The target is a Gnk2-homologous domain-containing protein from Pentapetalae.

Target sequence: MISSVTCQPNYNSRICLRSSNNTSKTKYKANLNTLLTSLSSKSALYSFYNDSFNGIFSLYLCRGDLTIDQCQNCVVNASQGIRQRCPSDERAIIWYEQCMLRYSDTNFFGLEQTDIKIFMWNVENNTSPNDPDVNTLALM

Starting binder sequence: QSSPELMIARDGKALALRLGDSIKTFTGKAVRVERLGDPDRYRVRAGSYEFLLEKDPDSNGYIATPLKSPDPNLKPFAVPAFDLDLPQ

Structure prediction before any mutation:
Amino acid sequence: MISSVTCQPNYNSRICLRSSNNTSKTKYKANLNTLLTSLSSKSALYSFYNDSFNGIFSLYLCRGDLTIDQCQNCVVNASQGIRQRCPSDERAIIWYEQCMLRYSDTNFFGLEQTDIKIFMWNVENNTSPNDPDVNTLALM
Amino acid sequence: QSSPELMIARDGKALALRLGDSIKTFTGKAVRVERLGDPDRYRVRAGSYEFLLEKDPDSNGYIATPLKSPDPNLKPFAVPAFDLDLPQ
Repeated sequence: MISSVTCQPNYNSRICLRSSNNTSKTKYKANLNTLLTSLSSKSALYSFYNDSFNGIFSLYLCRGDLTIDQCQNCVVNASQGIRQRCPSDERAIIWYEQCMLRYSDTNFFGLEQTDIKIFMWNVENNTSPNDPDVNTLALM
Repeated sequence: QSSPELMIARDGKALALRLGDSIKTFTGKAVRVERLGDPDRYRVRAGSYEFLLEKDPDSNGYIATPLKSPDPNLKPFAVPAFDLDLPQ
């Protein structure tokens, strides 16, 4: 009864960032799975944890008012959800009302991370018109 | 368009900030949560952001008021209840 009644966290949104390089992702996915499984174990003890494994960096954060069981339930769901919703992406963030989970191929610990979406716009659309802002000036 | 959201880890050592389509995370030296001597108020530093969190009289949560922000349009917003266990 407890596990079947509204125990699922409330999904809100995700951001997925895929490298433009078309490299094999089988090893990356395996390493990510190992790292996220390890983080899911930590969520039985801590409301926040960060770790890295084989060039992948990840953290989760639970709302400070959650019980340990609520935090673990959210992180387990986030680990599954981020892989389902961002299946081929080297950087991703998933946000639930109860917790969030993030992974990246670059170390973002202790840094104010810039907006991930700006990278996608700048790299993939090199035909933007010339306007007098920073991005259009770079096209000159 | 969703309102801003803020999550703070129980020990105050990590924070996630959601602004529309942008999500930022802060850990280590990029985050500092200070209790302001009143159990209903906190000063929160997160990178280039700084917030005053005050107990919302209309809920069990808080209102975050930006004191410093690289986003000039960021207005006060609601934050869910939390029960922080900050180190001394």

Every structure and outcome here comes from computer prediction, and none was measured in a binding experiment.

## Step 1: R18E+T25S

On neighboring binder strands, Arg18 hydrogen-bonds to the target's Asn12 and rests on Trp95, while Thr25 lies against the target's Leu59 and Met100 and hydrogen-bonds to Arg102. What happens when R18E+T25S reverses one charge and removes a methyl group?

Predicted affinity is far lower, and the starting design stays. The variant cannot be placed reliably on the target. Glutamate cannot donate hydrogen bonds as arginine does, and serine offers less nonpolar surface, so either edit could be responsible.

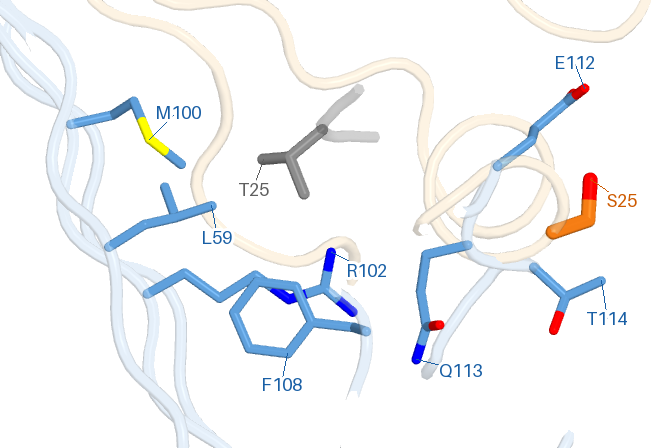
T25S laid onto the earlier pose near target Leu59, Met100 and Arg102, with the old side chain gray, the new one orange and target residues blue. Only one of the repeated predictions is pictured each time, with dashes for its possible hydrogen bonds; the text goes by what most predictions agree on, which may be fewer bonds.

## Step 2: L17A+F26P

The binder's Leu17, in the second strand, only grazes target Trp95, and its Phe26, in the third, leans on target Glu112. How does L17A+F26P fare?

It ranks much worse, with no dependable bound structure. Proline lacks the backbone NH used in strand pairing, and alanine may leave a cavity in the binder. Damage to the sheet is plausible, though the edits are not tested apart.

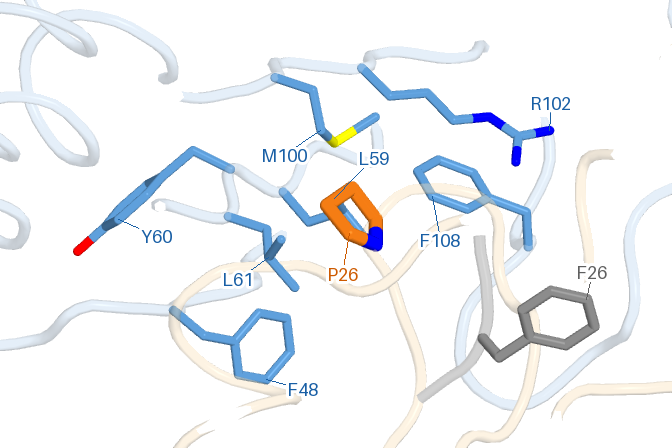
F26P laid onto the earlier pose, with target Phe48, Leu59, Met100 and Arg102.

## Step 3: E5A+R10K

Glu5, in the binder's first strand, touches and hydrogen-bonds to target Trp95. The binder's loop residue Arg10 bonds through its backbone to target Ser47, and also to the backbones of Gly64 and Leu66. What does E5A+R10K do?

It brings a predicted gain, and both edits are carried forward. Ala5 still touches Trp95, while Lys10 keeps only the bond to Ser47. The lost hydrogen bonds appear dispensable. Removing a charge beside the tryptophan ring may help, but neither edit can be credited alone.

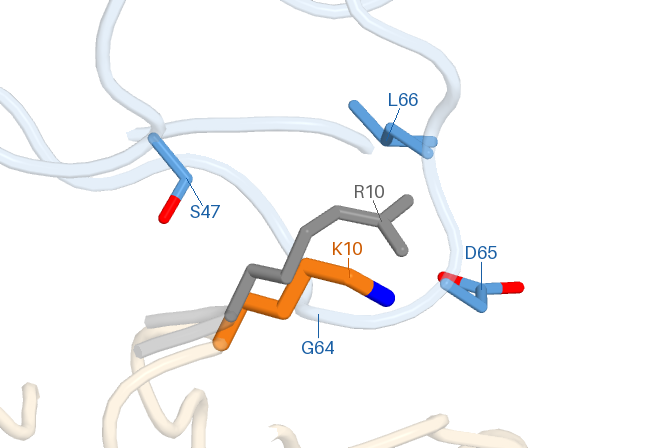
R10K with target Ser47, Gly64, Asp65 and Leu66.

## Step 4: A9G+L17K

The binder's loop residue Ala9 brushes target Ser47, Phe48, Leu61 and Cys62, and its Leu17 is in slight contact with target Trp95. Where does A9G+L17K rank?

It falls far below the best design so far, and its placement is uncertain. Glycine may loosen the loop. Leu17 probably points into the binder's own core, where a lysine charge would be costly. Either could explain the result.

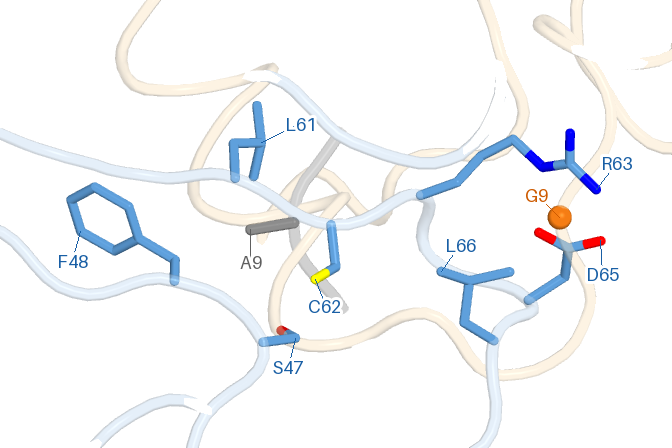
A9G laid onto the earlier pose, with target Ser47, Phe48, Leu61 and Cys62.

## Step 5: F82H

Phe82, in a loop near the binder's C-terminus, lies against target Gly64. What follows when F82H substitutes a smaller, more polar ring?

The result is a large predicted loss, with no trustworthy position for the binder. Histidine's polar nitrogens may be poorly accommodated here, but the modest original contact does not explain so large an effect.

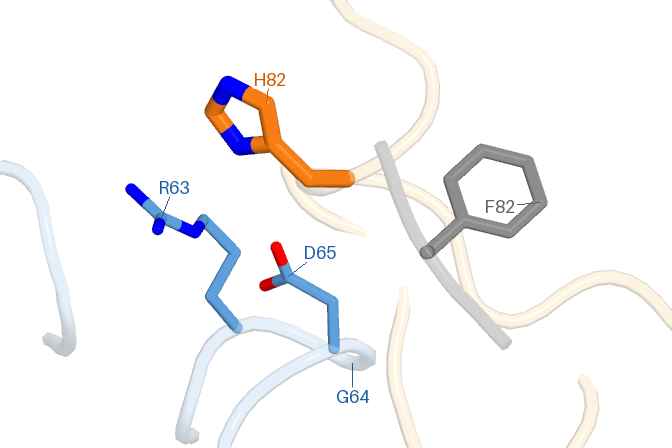
F82H with target Arg63, Gly64 and Asp65.

## Step 6: A14D

Ala14, in the binder's second strand, sits against the ring of target Phe48. How does A14D change the prediction?

Predicted affinity drops sharply. Asp14 still meets Phe48, but the binder's Lys10 trades its bond to target Ser47 for contact and a hydrogen bond with Gly64, and the binder's Lys24 reaches target Gln113. The likely cost is a carboxylate pressed against a nonpolar ring, with little compensation for the water it sheds.

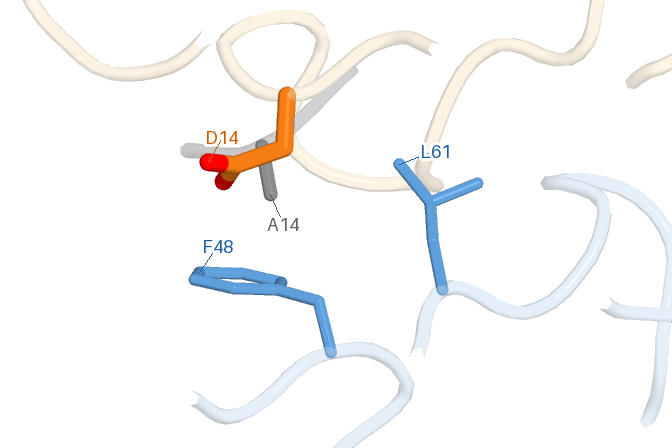
A14D with target Phe48 and Leu61.

## Step 7: A5P

The binder's Ala5 rests on target Trp95 from the first strand. What is the effect of A5P?

The design ranks far worse, so alanine stays. Pro5 has no lasting contact with the target. Elsewhere, the binder's Lys10 touches and bonds to target Gly64, and its Arg18 bonds to target Ser13, without rescuing the result. Proline's constrained backbone probably distorts the strand and draws it away from Trp95.

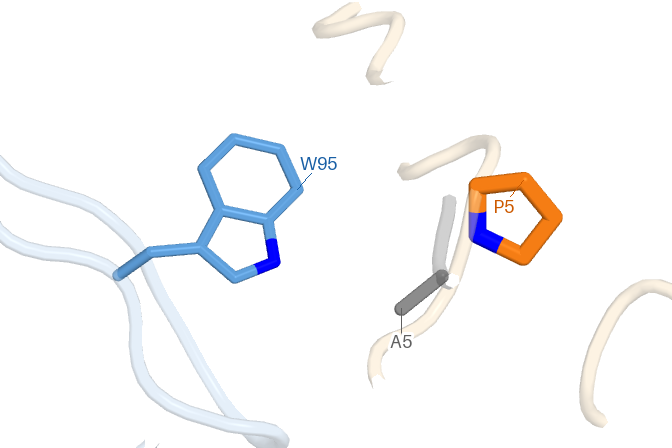
A5P beside target Trp95.

## Step 8: F82P

The binder's Phe82 still lies against target Gly64. What happens when F82P puts a proline in this loop?

Predicted affinity is higher, and F82P joins the best design so far. Pro82 only skims Gly64 and Asp65 of the target, so added contact is not the explanation. Proline may hold the loop in a suitable shape, which histidine would not do. Its rigidity can serve a loop even though it tends to disrupt a strand.

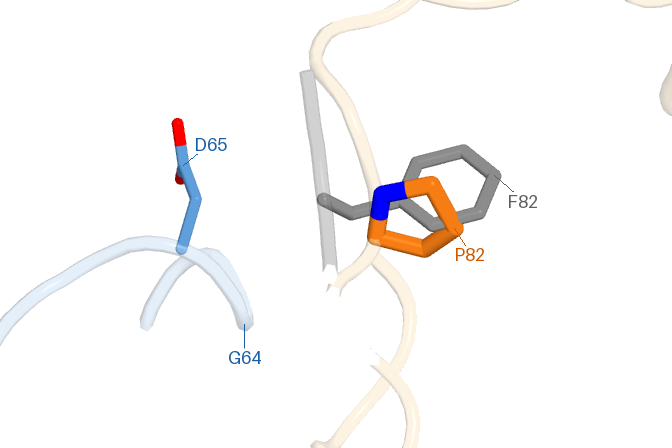
F82P with target Gly64 and Asp65.

## Step 9: L17K+S22H

The binder's Leu17 grazes target Trp95, while Ser22, in its third strand, has no consistent target contact. How does L17K+S22H compare with the best design so far?

This is a large predicted loss, and no reliable complex emerges. L17K has now appeared in two such variants, consistent with a charge disturbing the binder's core. It has a partner edit each time, however, so His22 may contribute.

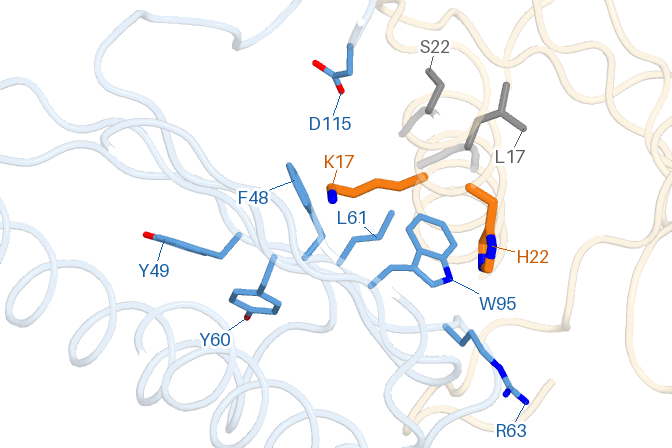
L17K+S22H laid onto the earlier pose, with target Phe48, Leu61, Trp95 and Asp115.

## Step 10: S22N

Again the binder's Ser22 starts without a steady partner on the target. What does S22N do on its own?

The ranking is essentially unchanged, and serine is kept. Asn22 lightly touches target Ile15, Thr114 and Ile116. The binder's Met7 also reaches target Met100, while its Ile8 forms a backbone bond with target Gly64 and its Lys10 touches that residue. Position 22 seems peripheral enough to accept either small polar side chain, and the extra contacts bring no predicted benefit.

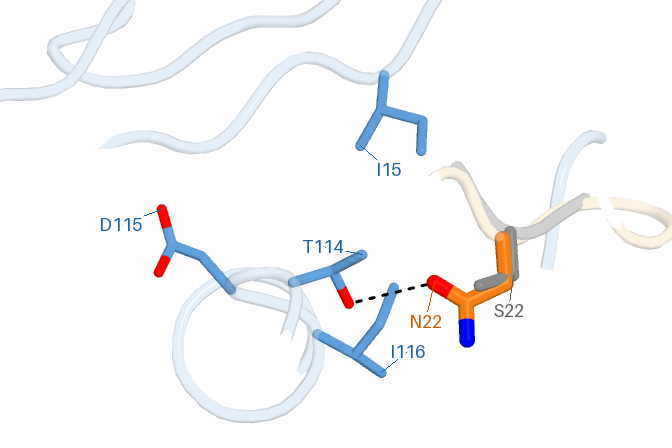
S22N with target Ile15, Thr114, Asp115 and Ile116.

## Step 11: A81N

Ala81, just before the binder's new proline, makes only glancing contact with target Asp65. What comes of A81N?

The design ranks better, and the edit is carried forward. Asn81 forms a backbone-to-backbone hydrogen bond with Asp65, and the binder's Lys10 settles against target Gly64. Since the new bond uses the main chain, asparagine probably acts by favoring a loop shape that lines it up.

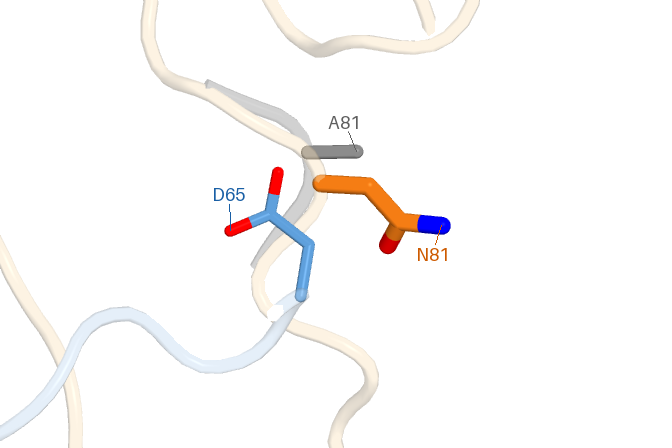
A81N beside target Asp65.

## Step 12: L17A+R18L

In the binder's second strand, Leu17 brushes target Trp95, while Arg18 lies against target Trp95 and Asn12 and hydrogen-bonds to the latter. How does L17A+R18L turn out?

Predicted affinity is much lower, and the binding arrangement is unresolved. Leucine could cover a tryptophan, but its side chain cannot bond to Asn12, and Ala17 may weaken the binder's core. Their shares of the loss are unknown.

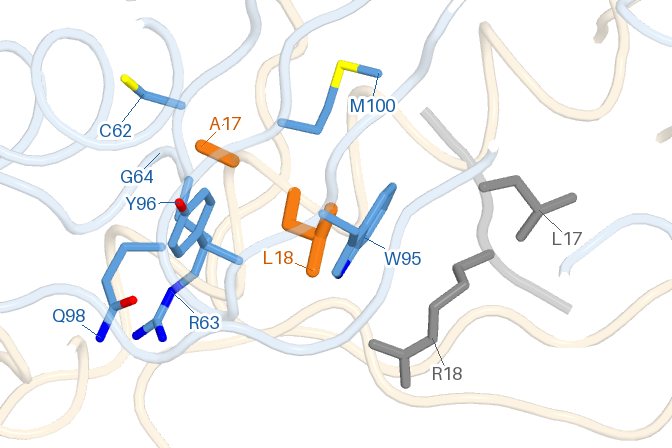
L17A+R18L laid onto the earlier pose, with target Trp95, Tyr96, Gln98 and Met100.

## Step 13: R18Q

The binder's Arg18 bridges target Asn12 and Trp95. What happens when R18Q keeps a polar tip but removes the charge?

There is a predicted loss, and arginine stays. Gln18 hydrogen-bonds to target Asn12 and Ser13 and still touches Trp95, but the binder's Asn81 loses its backbone bond to target Asp65. Hydrogen bonding alone seems insufficient at position 18. Arginine's reach, or the attraction of its positive charge to the aromatic ring, may matter.

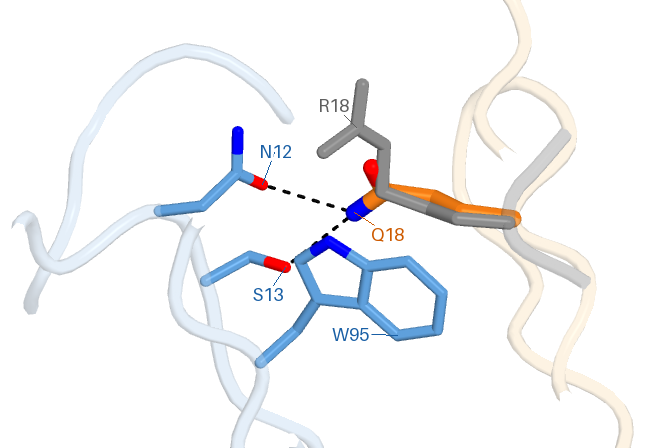
R18Q with target Asn12, Ser13 and Trp95.

## Step 14: K13H

Lys13 sits in a binder loop with no persistent target contact. Does K13H alter the ranking?

It ranks about the same, and lysine is retained. His13 finds no regular partner either. The position probably faces solvent, where either polar residue is comfortable.

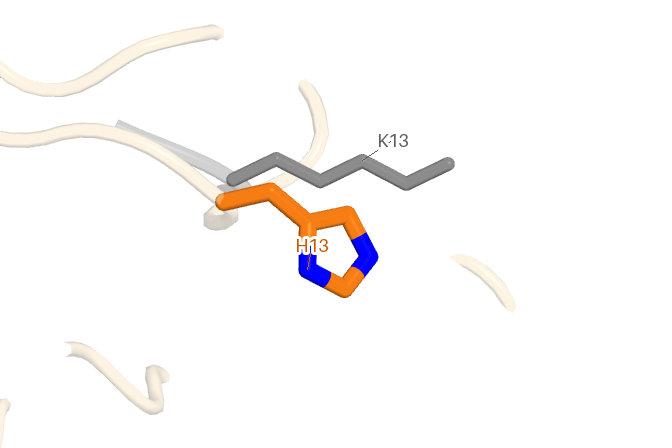
K13H, with no target residue close enough to be drawn.

## Step 15: M7D

From the binder's first strand, Met7 nestles among target Leu61, Arg63, Trp95 and Cys99. What does M7D do with a short, acidic side chain?

The predicted loss is large, and the binder has no well-defined position on the target. Although Arg63 is nearby, the site is largely nonpolar. Aspartate probably leaves it underfilled while also burying a charge.

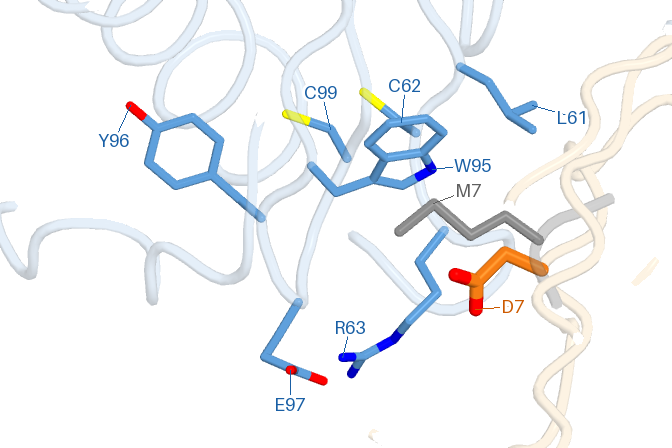
M7D with target Leu61, Arg63, Trp95 and Cys99.

## Step 16: M7S

The binder's Met7 remains in its site between target Leu61, Arg63, Trp95 and Cys99. How does the small, uncharged replacement M7S fare?

It also ranks far worse, again without a dependable complex. Charge therefore seems not to be the whole problem at this position. Serine and aspartate both lack methionine's long nonpolar chain, which likely anchors the strand.

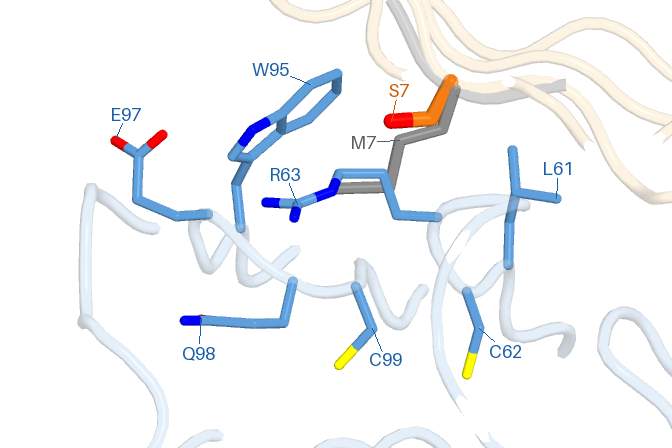
M7S with target Leu61, Arg63, Trp95 and Cys99.

## Step 17: A16S

Ala16, in the binder's second strand, fits against target Trp95 and Met100. What is the effect of adding a hydroxyl with A16S?

Predicted affinity is lower, so alanine is kept. Ser16 touches the same residues but gains no hydrogen bond to the target. An unpaired hydroxyl on this nonpolar patch is the probable cost.

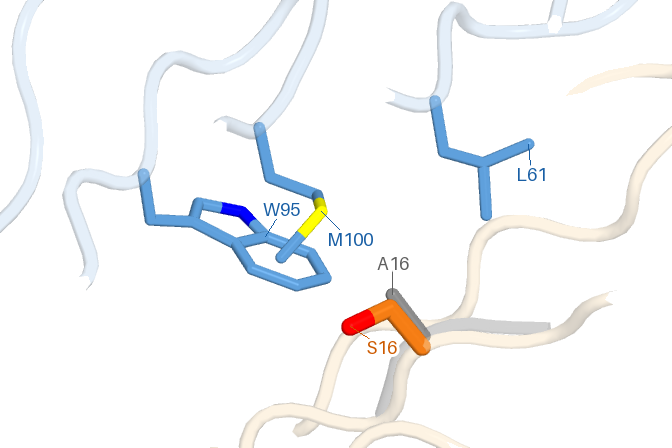
A16S with target Leu61, Trp95 and Met100.

## Step 18: N81D+P82F

The binder's Asn81 pairs its backbone with that of target Asp65, and its Pro82 skims target Gly64. What follows from N81D+P82F, which adds an acid and restores the original phenylalanine?

A large predicted loss follows. Phe82 lies against Gly64 again, but Asp81 loses the backbone bond and only brushes target Arg63 and Asp65. The binder's Lys10 leaves target Gly64 and its Arg18 lies less closely against target Asn12, although its Met7 and Ile8 gain contacts. Repulsion from Asp65 and the loss of proline's rigidity may both contribute.

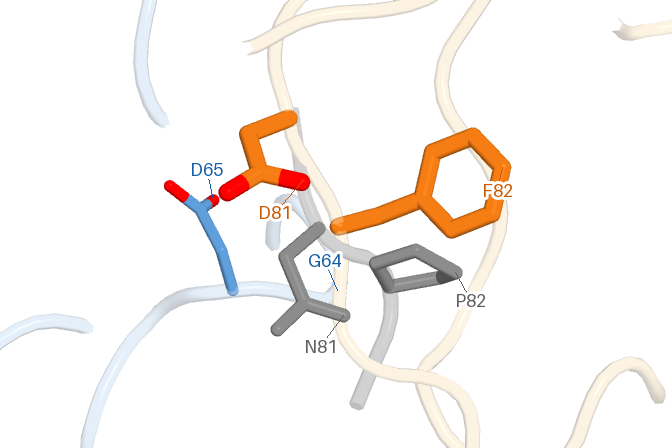
N81D+P82F with target Gly64 and Asp65.

## Step 19: I8L

Ile8, in the binder's first strand, is in marginal contact with target Leu61. What changes with its isomer in I8L?

Predicted affinity holds about level, and isoleucine stays. Leu8 touches Leu61 just as lightly, suggesting that the interface is insensitive to this change in branching.

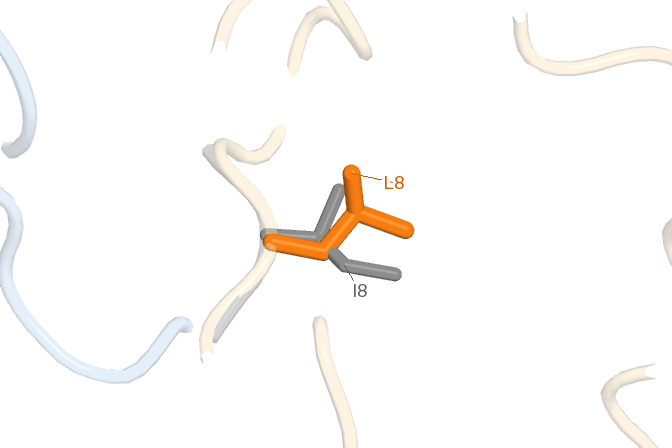
I8L, with no target residue near enough to be drawn.

## The resulting design

The best design overall carries E5A+R10K+A81N+F82P. It ranks far better than the start, and its interface is predicted with confidence.

Final binder sequence: QSSPALMIAKDGKALALRLGDSIKTFTGKAVRVERLGDPDRYRVRAGSYEFLLEKDPDSNGYIATPLKSPDPNLKPFAVPNPDLDLPQ

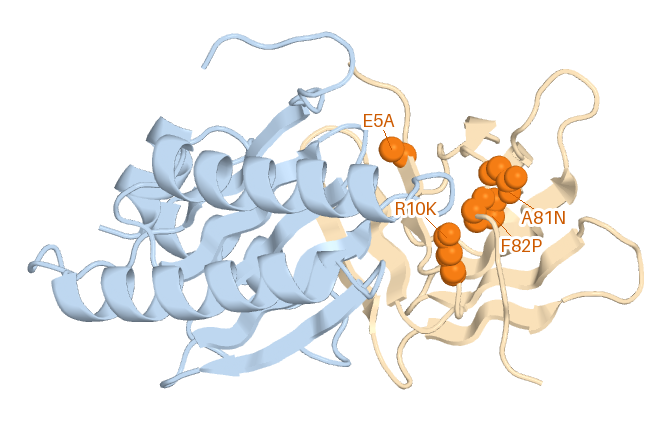
The whole final complex, with the target pale blue, the binder pale orange and the side chains that differ from the start as orange spheres.

## What this target wants

The predictions favor a binder sheet that covers the target's nonpolar patch around Phe48, Leu61, Trp95 and Met100. Binder position 7 calls for a long nonpolar side chain such as methionine. Alanine suits binder position 14 against Phe48, position 16 against Trp95 and Met100, and position 5 beside Trp95. At binder position 18, arginine is preferred to glutamine for spanning Asn12 and Trp95.

The binder's third strand extends the interface, with Ile23 on target Ile15, Ile93 and Trp95, Thr25 on Leu59, Met100 and Arg102, Phe26 on Glu112, and Thr27 on Phe48 and Gly110. None of these is tested alone, so their individual requirements remain open.

Beside the target's loop from Arg63 to Asp65, the predictions favor Asn81 and Pro82 in the binder, probably for the backbone shape they give, with the binder's Lys10 resting on Gly64. Binder positions 8, 13 and 22 tolerate the single replacements tried.

The predictions disfavor short polar or acidic side chains on the nonpolar patch, proline in the binder's contacting strands, and histidine at binder position 82. The binder's Leu17 is best kept as a precaution: every variant that replaces it ranks far worse, though always with a second edit.